A helix binding to this site must accommodate charged side chains interspersed with aromatic and aliphatic ones. Covering the nonpolar groups can pay, but stripping water from a charge is costly unless a partner replaces it. The target is a pyridoxamine 5'-phosphate oxidase-related FMN-binding protein from the Terrabacteria group, and the binder is a 67-residue helical miniprotein. Every structure and outcome here comes from computation, not from an assay.

Target: MPEQERPSQRSEPKVTRPRMPVDYGIHPLEAGGLIPWSTVTDQLVNARNYWAVTTGQGRPHAMPVWAIWLDGALYFSTDRASRKSRNLATNPEIVMHLESGDDVVILEGTAEEITDPELLARFADAHEAKYQIRPVTDGSAPIYGLRPRVVHAWLEQDFSRTATSWRFDRSG

Starting binder: DDDDDDDDELEDELSMLKDMMYFNLQNYILRLKQSGVPLSNDDVRDMFEDMMRRFYEYRSMRLALSQ

Co-folded model of the target and the binder:
């Protein structure tokens, strides 16, 4: 394998089943039933609405947003004066999750405002393709990226077997 | 006014209203386009500009009343 010729890649996440009471009927060493990462990224690409939860230094705030999954991170735009943006300015911790409480995807991590022109252009192109509206990328409204530290997912029909967590290494 | 603590609450309320109006307009426009309604880029811009004008007129009124 020509590892020396490959560009730098992110570390593979640690994938686990959440710890559960032993009487849930799953042997602790059983690996079957975990959700493939590609299943989660397909959901992240295809969802229309995403919930964003921010806290700043105070009470939590929740608001749905449109978002784009791109290169392992979830990007969304918001008004610079919004509660979301004001919260993130003092505390970058964020939770974003999909709509379903039955088939669940939850992302945890920190949001960073992106300013790279190439990334902004890719975000705008993907956003227009997905939502048929091109976002403003001239800096008047922040665009945040969430590269998740942890992702949780499960399917209602078989929670104990399908519950899966991905823990990514911290970068930087 | 004796509700100085309520100034932060009013700004939060107005910020939430703006987010609600914007998010719902985004989805309304998307649904119209997906249903075949022909909306030009100018049509979309006009719809957002109208929403923003209505929001900021309302915000100005609310801030004046909170004095």
């Amino acid at each position: 394998m020509p590892e020396q010729e490959r560009p730098s890649q992110r570390s593979e996440p640690k994938v686990t089943r959440p710890r559960m009471p032993v009487d849930y009927g799953i042997h602790p060493l059983e690996a079957g039933g975990l959700i493939p990462w590609s299943t989660v990224t397909d959901q992240l690409v295809n969802a229309r609405n995403y919930w964003a939860v921010t806290t700043g230094q105070g009470r939590p705030h929740a608001m749905p947003v449109w978002a784009i999954w791109l290169d392992g991170a979830l990007y969304f735009s918001t008004d610079r004066a919004s509660r979301k943006s004001r919260n993130l300015a003092t505390n970058p911790e964020i939770v974003m999750h999909l709509e379903s409480g039955d088939d669940v995807v939850i992302l945890e991590g920190t949001a960073e405002e992106i300013t790279d022109p190439e990334l902004l252009a890719r975000f705008a192109d993907a956003h227009e393709a997905k939502y048929q509206i091109r976002p403003v990328t001239d800096g008047s409204a922040p665009i945040y990226g969430l590269r998740p530290r942890v992702v949780h997912a499960w399917l209602e029909q078989d929670f104990s077997r399908t519950a899966t967590s991905w823990r990514f290494d911290r970068s930087g | 006014d004796d509700d100085d603590d309520d100034d932060d609450e009013l700004e939060d309320e107005l910020s939430m209203l703006k987010d609600m109006m914007y998010f719902n307009l985004q989805n309304y426009i998307l649904r119209l386009k997906q249903s075949g309604v022909p909306l030009s880029n100018d049509d979309v811009r006009d719809m957002f500009e109208d929403m923003m004008r209505r929001f900021y007129e309302y915000r100005s009124m609310r801030l004046a009343l909170s004095q």

The binder meets the target mainly through its first helix. Each step mutates the incumbent, the best design so far, so mutated positions are always the binder's and the partners they touch are the target's.

The first step combines D19I, F23Y and Q26D. D19 rests on the target's M63 and forms a salt bridge with K84, F23 lies against N49, P64 and V65, and Q26 against W66. Following these mutations, the target is predicted to be bound far worse than by the incumbent. No reliable binding geometry emerges. Isoleucine cannot pair with K84, a plausible cost, though all three changes may contribute.

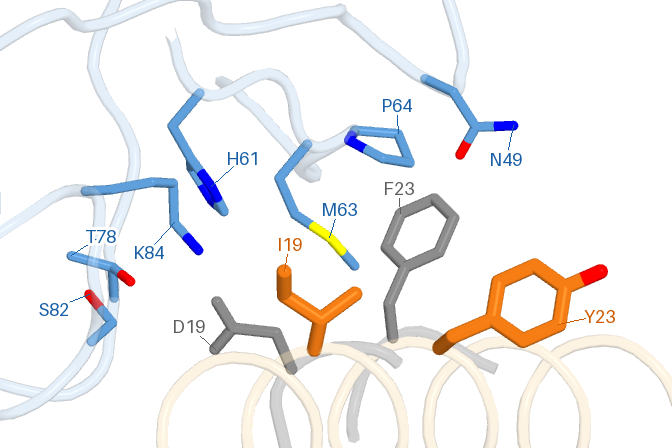
F23Y and D19I, overlaid on the earlier design's pose near the target's M63, P64 and K84, with old side chains gray, new ones orange and target residues blue. These views use one predicted model apiece and draw its polar contacts as dashes; the text goes by what most predictions agree on, which may be fewer bonds.

Next come F23I, N27I and I29M. F23 covers the target's patch around P64, N27 hydrogen-bonds to R48 and W66, and I29 touches I133. The trio seems to diminish predicted affinity sharply. The variant's placement is uncertain, but giving up both a broad ring and a hydrogen-bonding amide may be responsible.

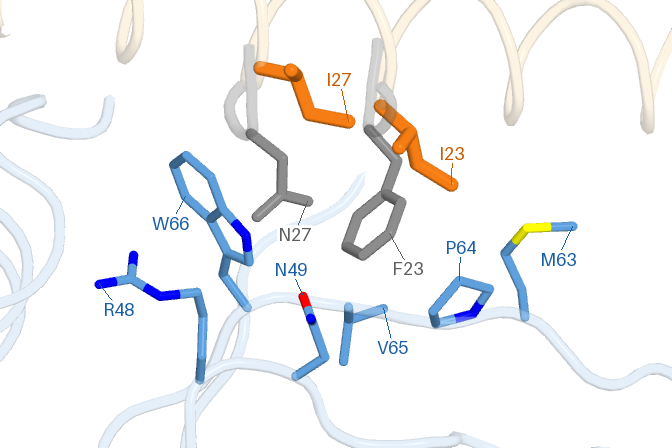
F23I and N27I beside the target's R48, P64, V65 and W66.

D12E, F23Y and Q26R alter the salt bridges from D12 to the target's R83 and R86, the ring beside P64, and the contact of Q26 with W66. One would expect this variant to bind more weakly than the incumbent. Its contacts cannot be assigned with confidence. Glutamate preserves the charge at 12, so suspicion falls somewhat more on the added hydroxyl at 23 or the added positive charge at 26.

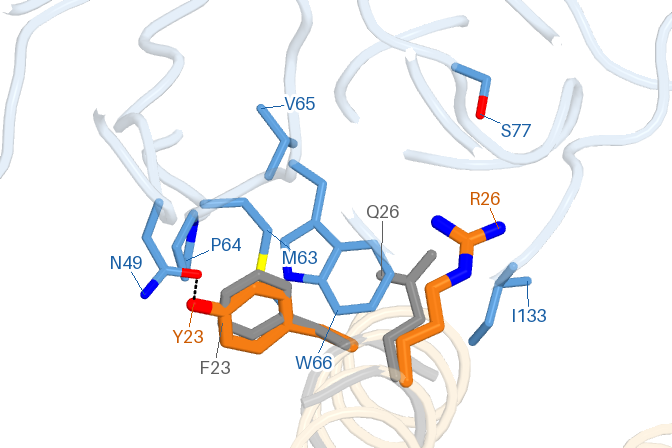
F23Y and Q26R near the target's P64, V65 and W66.

The following step makes M16W, D19L and F23T. M16 and D19 both lean on the target's M63, D19 also pairs with K84, and F23 adjoins P64 and V65. The computed effect on binding is a reduction. Without a dependable model the cause is open, although leucine forfeits the ion pair and threonine offers much less surface than phenylalanine.

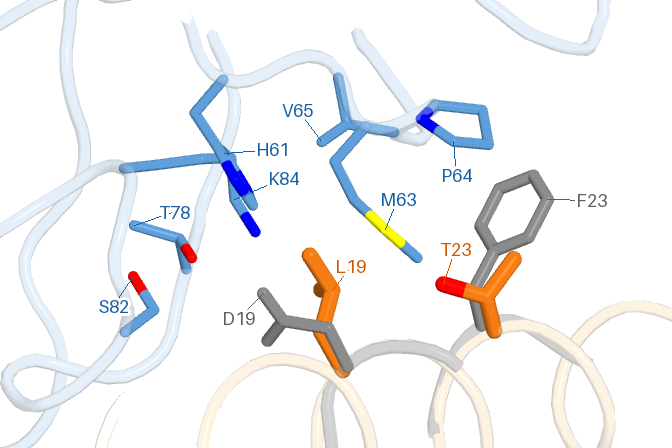
D19L and F23T, overlaid on the earlier pose, near the target's M63, P64 and K84.

M20V and L30R change a residue that grazes the target's M63 and one nestled among R48, W66, Y131 and Q132. The calculations indicate that the pair strongly disfavors complex formation. The binder finds no well-defined position. Arginine at 30 would bring a positive charge to a partly aromatic surface beside the target's R48, probably a poor match.

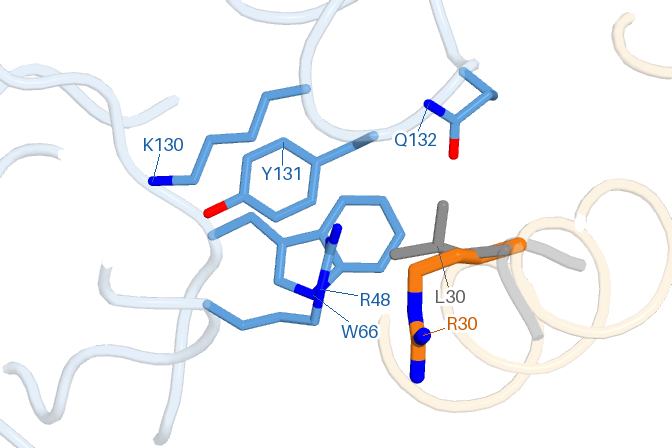
L30R among the target's R48, W66, Y131 and Q132.

N27F and L30M replace the amide bonded to the target's R48 and W66 and the leucine that shares those partners. With these mutations, the binder likely ranks far below the incumbent. No trustworthy arrangement is found. Phenylalanine cannot keep the amide's hydrogen bonds, which suggests that nonpolar bulk alone does not satisfy this region.

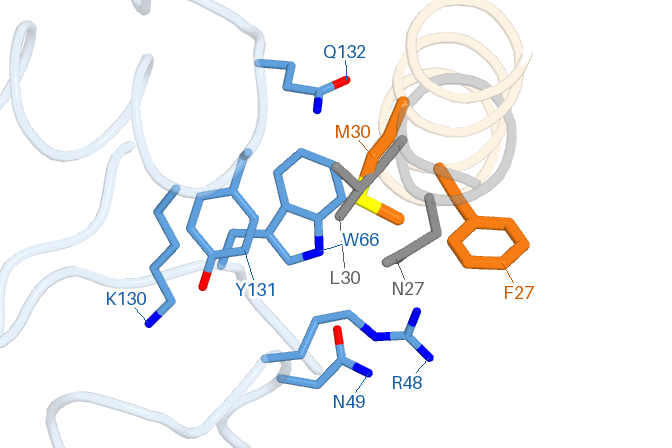
L30M and N27F near the target's R48, W66 and Y131.

The starting design next receives D8A, M16S and Y22F. M16 lies on the target's M63, while D8 and Y22 have no persistent partner. The target is now predicted to be bound better, and this variant becomes the incumbent. S16 only brushes H61 and M63, and A8 and F22 make no lasting contact. Elsewhere, the binder's M20 settles onto M63, S15 gains a hydrogen bond to R86, and N27 gains one to N49. A smaller residue at 16 may let the helix seat differently, but no mutation can be credited alone.

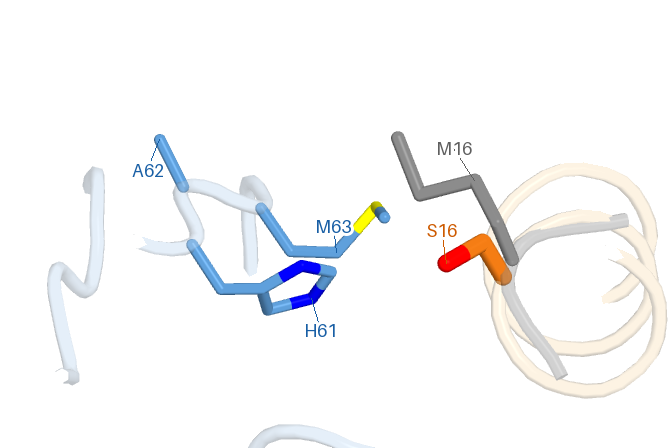
M16S beside the target's H61, A62 and M63.

L30Q and R31W follow. L30 touches the target's W66, Y131 and Q132, and R31 sits close to the like charge of R48. The pair seems to lower predicted affinity. Q30 keeps contact with W66 and hydrogen-bonds to R48, Q132 and the backbone of Y131, while W31 finds no regular partner. The binder gains contacts with R83 and A81, but F23 and N27 lose N49, and N27 no longer lies against W66. The new hydrogen bonds may not repay the cost of dehydrating glutamine where leucine sat. The incumbent stays.

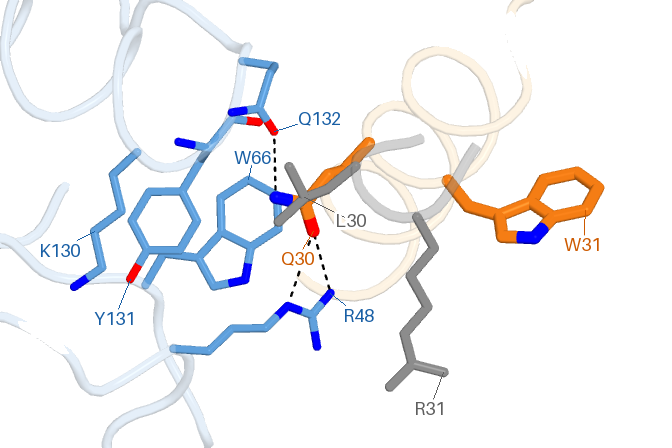
L30Q and R31W near the target's R48, W66, Y131 and Q132.

D7L, E11L and S15G act near the binder's amino terminus. D7 has no consistent partner, E11 skims the target's R86, and S15 hydrogen-bonds to it. One would expect the variant to bind much more weakly. Its position is unresolved. Removing two acids near an arginine-bearing helix of the target may weaken the attraction, and the share due to glycine is unknown.

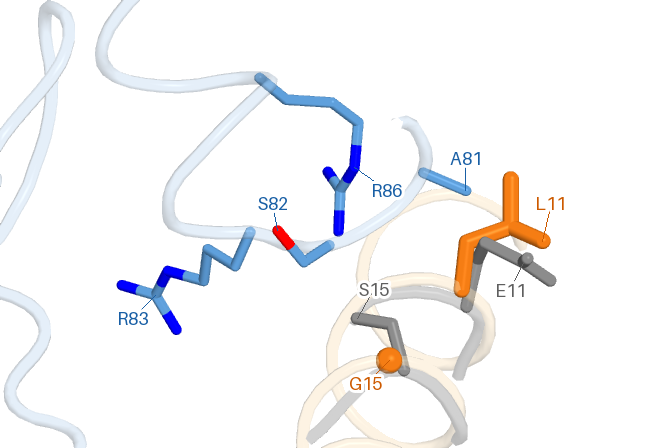
S15G and E11L, overlaid on the earlier pose, near the target's R83 and R86.

D19L is then paired with N27R. D19 engages the target's M63 and K84, and N27 hydrogen-bonds to R48, N49 and W66. The modelled effect on binding is a large reduction, with no credible docking. Both mutations look electrostatically unfavorable, since one removes the countercharge to K84 and the other adds a cation beside R48.

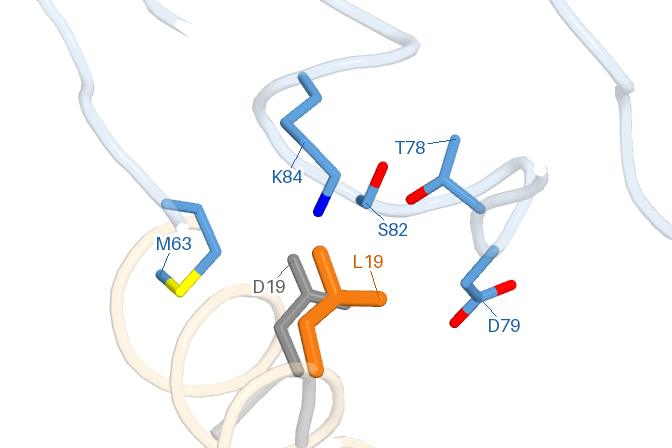
D19L, overlaid on the earlier pose, near the target's M63, S82 and K84.

Another step brings S16R, K18M and R54G. S16 lightly touches the target's H61 and M63, K18 forms a salt bridge with D79, and R54, on the second helix, has no stable target contact. By calculation, the set strongly disfavors complex formation. The geometry is too uncertain to show why. Arginine may crowd position 16, or glycine may loosen the second helix.

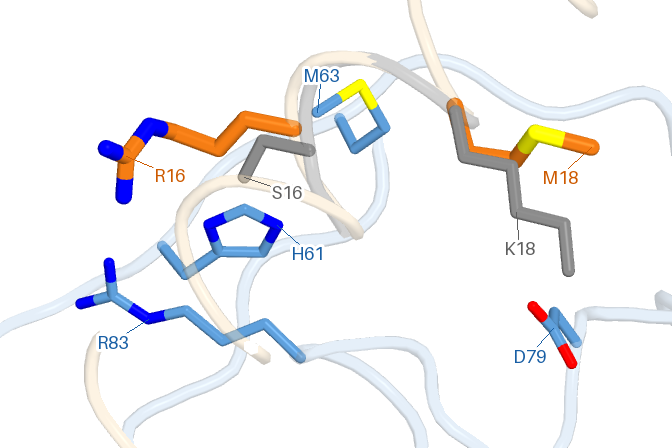
S16R and K18M, overlaid on the earlier pose, near the target's H61, M63, D79 and R83.

S16Y, F23Y and K33S change the serine near the target's M63, the ring against N49, P64 and V65, and a lysine that lies along Q132 and hydrogen-bonds to its backbone. This binder likely ranks far below the incumbent and has no settled placement. Serine is probably too short to replace K33, and bulk at 16 and a hydroxyl at 23 again accompany a loss.

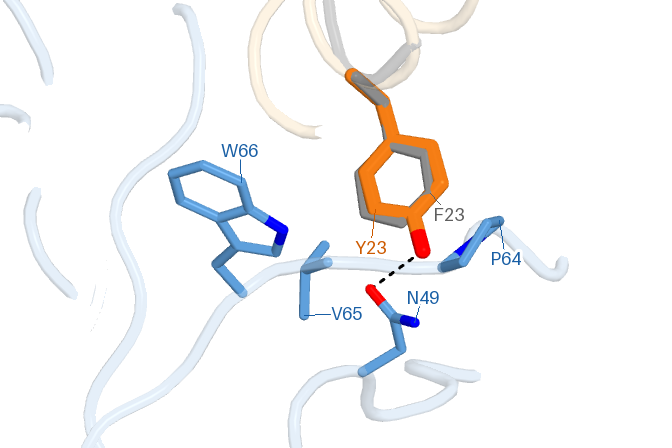
F23Y beside the target's N49, P64, V65 and W66.

D12Q, N27W and K33Y come next. D12 touches the target's R83 and pairs with R86, N27 bonds to R48, N49 and W66, and K33 holds Q132. Following these mutations, the target is expected to be bound far worse. No new contacts can be trusted. Polar interactions are disturbed at both ends of the interface at once, which may suffice to explain the result.

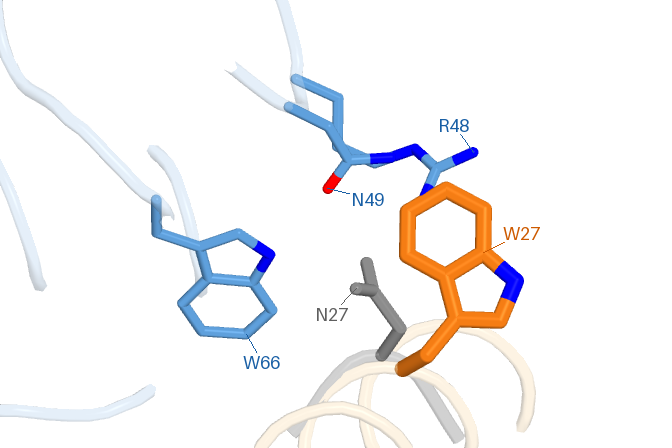
N27W, overlaid on the earlier pose, near the target's R48, N49 and W66.

The next combination is M20E, R31M and M52R. M20 rests on the target's M63, R31 is near R48, and M52, on the second helix, has no enduring partner. Together they seem to enhance predicted affinity, and the variant becomes the incumbent. E20 still contacts M63, M31 has no steady partner, and R52 forms a salt bridge with D79. The binder's D12 and S15 engage R83 more fully, although F23 loses N49 and N27 loses its hydrogen bonds to N49 and W66. The gain plausibly reflects a new ion pair and relief of repulsion. However, R31W also removed that charge in a weaker variant, so relief alone is no guarantee.

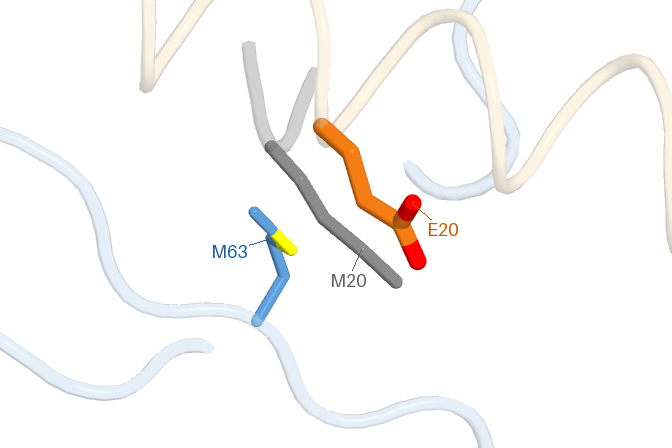
M20E beside the target's M63.

D19E and F23I are applied to this incumbent. D19 now nestles among the target's H61, M63, S82 and R83, hydrogen-bonds to the backbone of R83 and K84, and pairs with K84. F23 covers M63, P64 and V65. One would expect the variant to bind far more weakly, and its placement is unreliable. Glutamate keeps the charge but may overreach the backbone partners, while isoleucine may fit the patch less well than a flat ring.

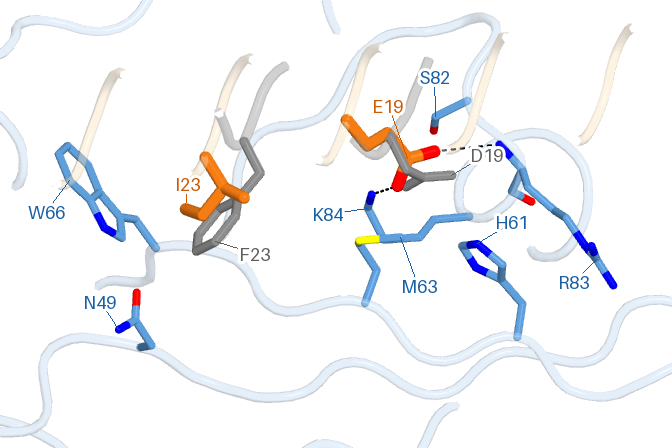
D19E and F23I near the target's M63, W66, R83 and K84.

F23T and N27I replace that same ring and the amide that bonds to the target's R48 and lies against W66. The predicted effect on binding is a steep reduction. No firm geometry results. Both replacements branch at the beta carbon, which helices tend to disfavor, and neither is likely to reproduce the original contacts.

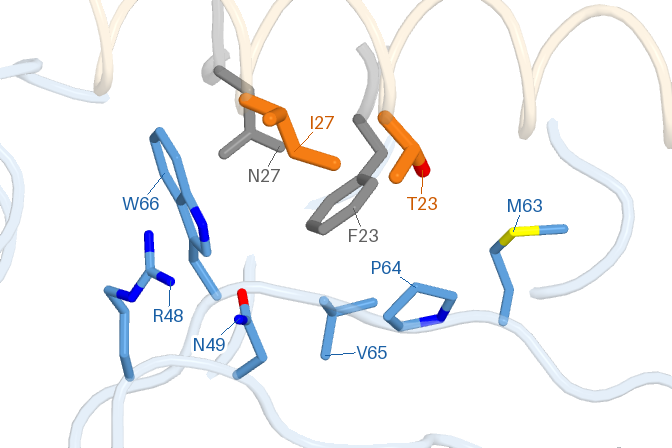
F23T and N27I near the target's R48, P64, V65 and W66.

S15G and K18M are now made together. S15 lies against the target's R83, shares a backbone hydrogen bond with it, and bonds to R86. K18 runs along D79, A81 and S82 and pairs with D79. The calculations indicate that the pair favors complex formation, and it is carried forward. G15 retains the backbone bond, and M18 covers the same residues without the salt bridge. The binder's F55 gains contact with A81, while D19 no longer rests against R83. With the binder's R52 also pairing with D79, the charge at 18 may be dispensable, and glycine may allow a close approach. Each mutation appeared earlier in a much weaker variant, so context evidently matters.

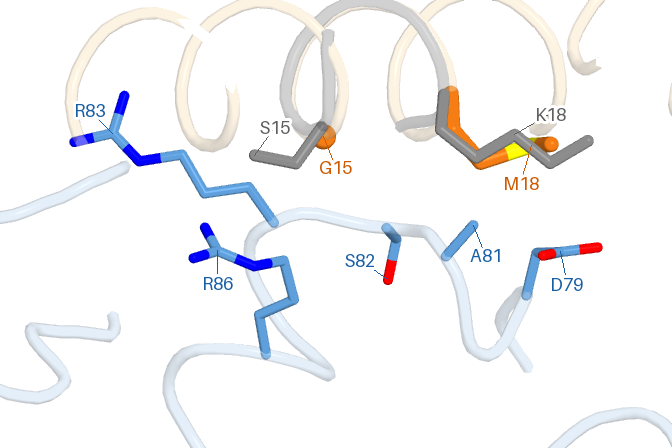
K18M and S15G near the target's D79, A81, S82, R83 and R86.

This variant is the best overall, predicted to bind far better than the start through a confidently modelled interface. It carries D8A, S15G, M16S, K18M, M20E, Y22F, R31M and M52R. In its model, the binder's S16 hydrogen-bonds to the target's R83, and F22 lies against S77, T78 and D79.

Final binder: DDDDDDDAELEDELGSLMDEMFFNLQNYILMLKQSGVPLSNDDVRDMFEDMRRRFYEYRSMRLALSQ

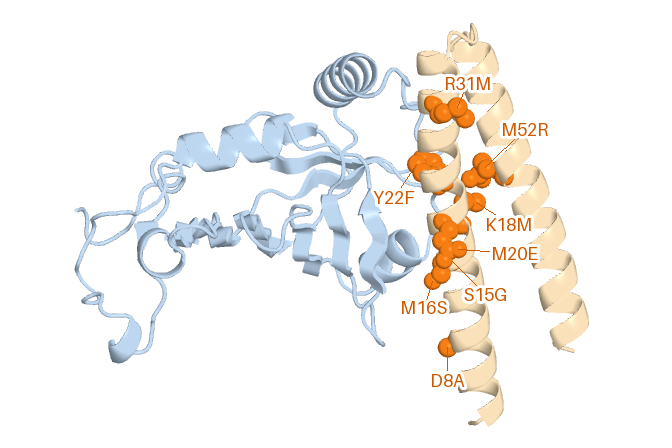
The final complex, with the target pale blue, the binder pale orange, and side chains that differ from the start as orange spheres.

The predictions favor a binder with acids facing the target's basic helix: aspartate at 12 for R83 and R86, and aspartate at 19 for K84 and the adjacent backbone. They favor phenylalanine at 23 over the target's M63, P64 and V65, and glutamine at 26, asparagine at 27 and leucine at 30 around W66, with the asparagine bonded to R48. Isoleucine at 29 and lysine at 33 meet the target's I133 and Q132. The best combination adds small residues at 15 and 16, nonpolar ones at 18 and 22, and arginine at 52 opposite the target's D79.

The predictions counsel against bulk at 16, positive charge near the target's R48, and replacing the binder's D19, F23, N27 or L30, even with similar residues. Because every step changes several positions, these preferences are inferred from combinations, and those that recur deserve the most weight.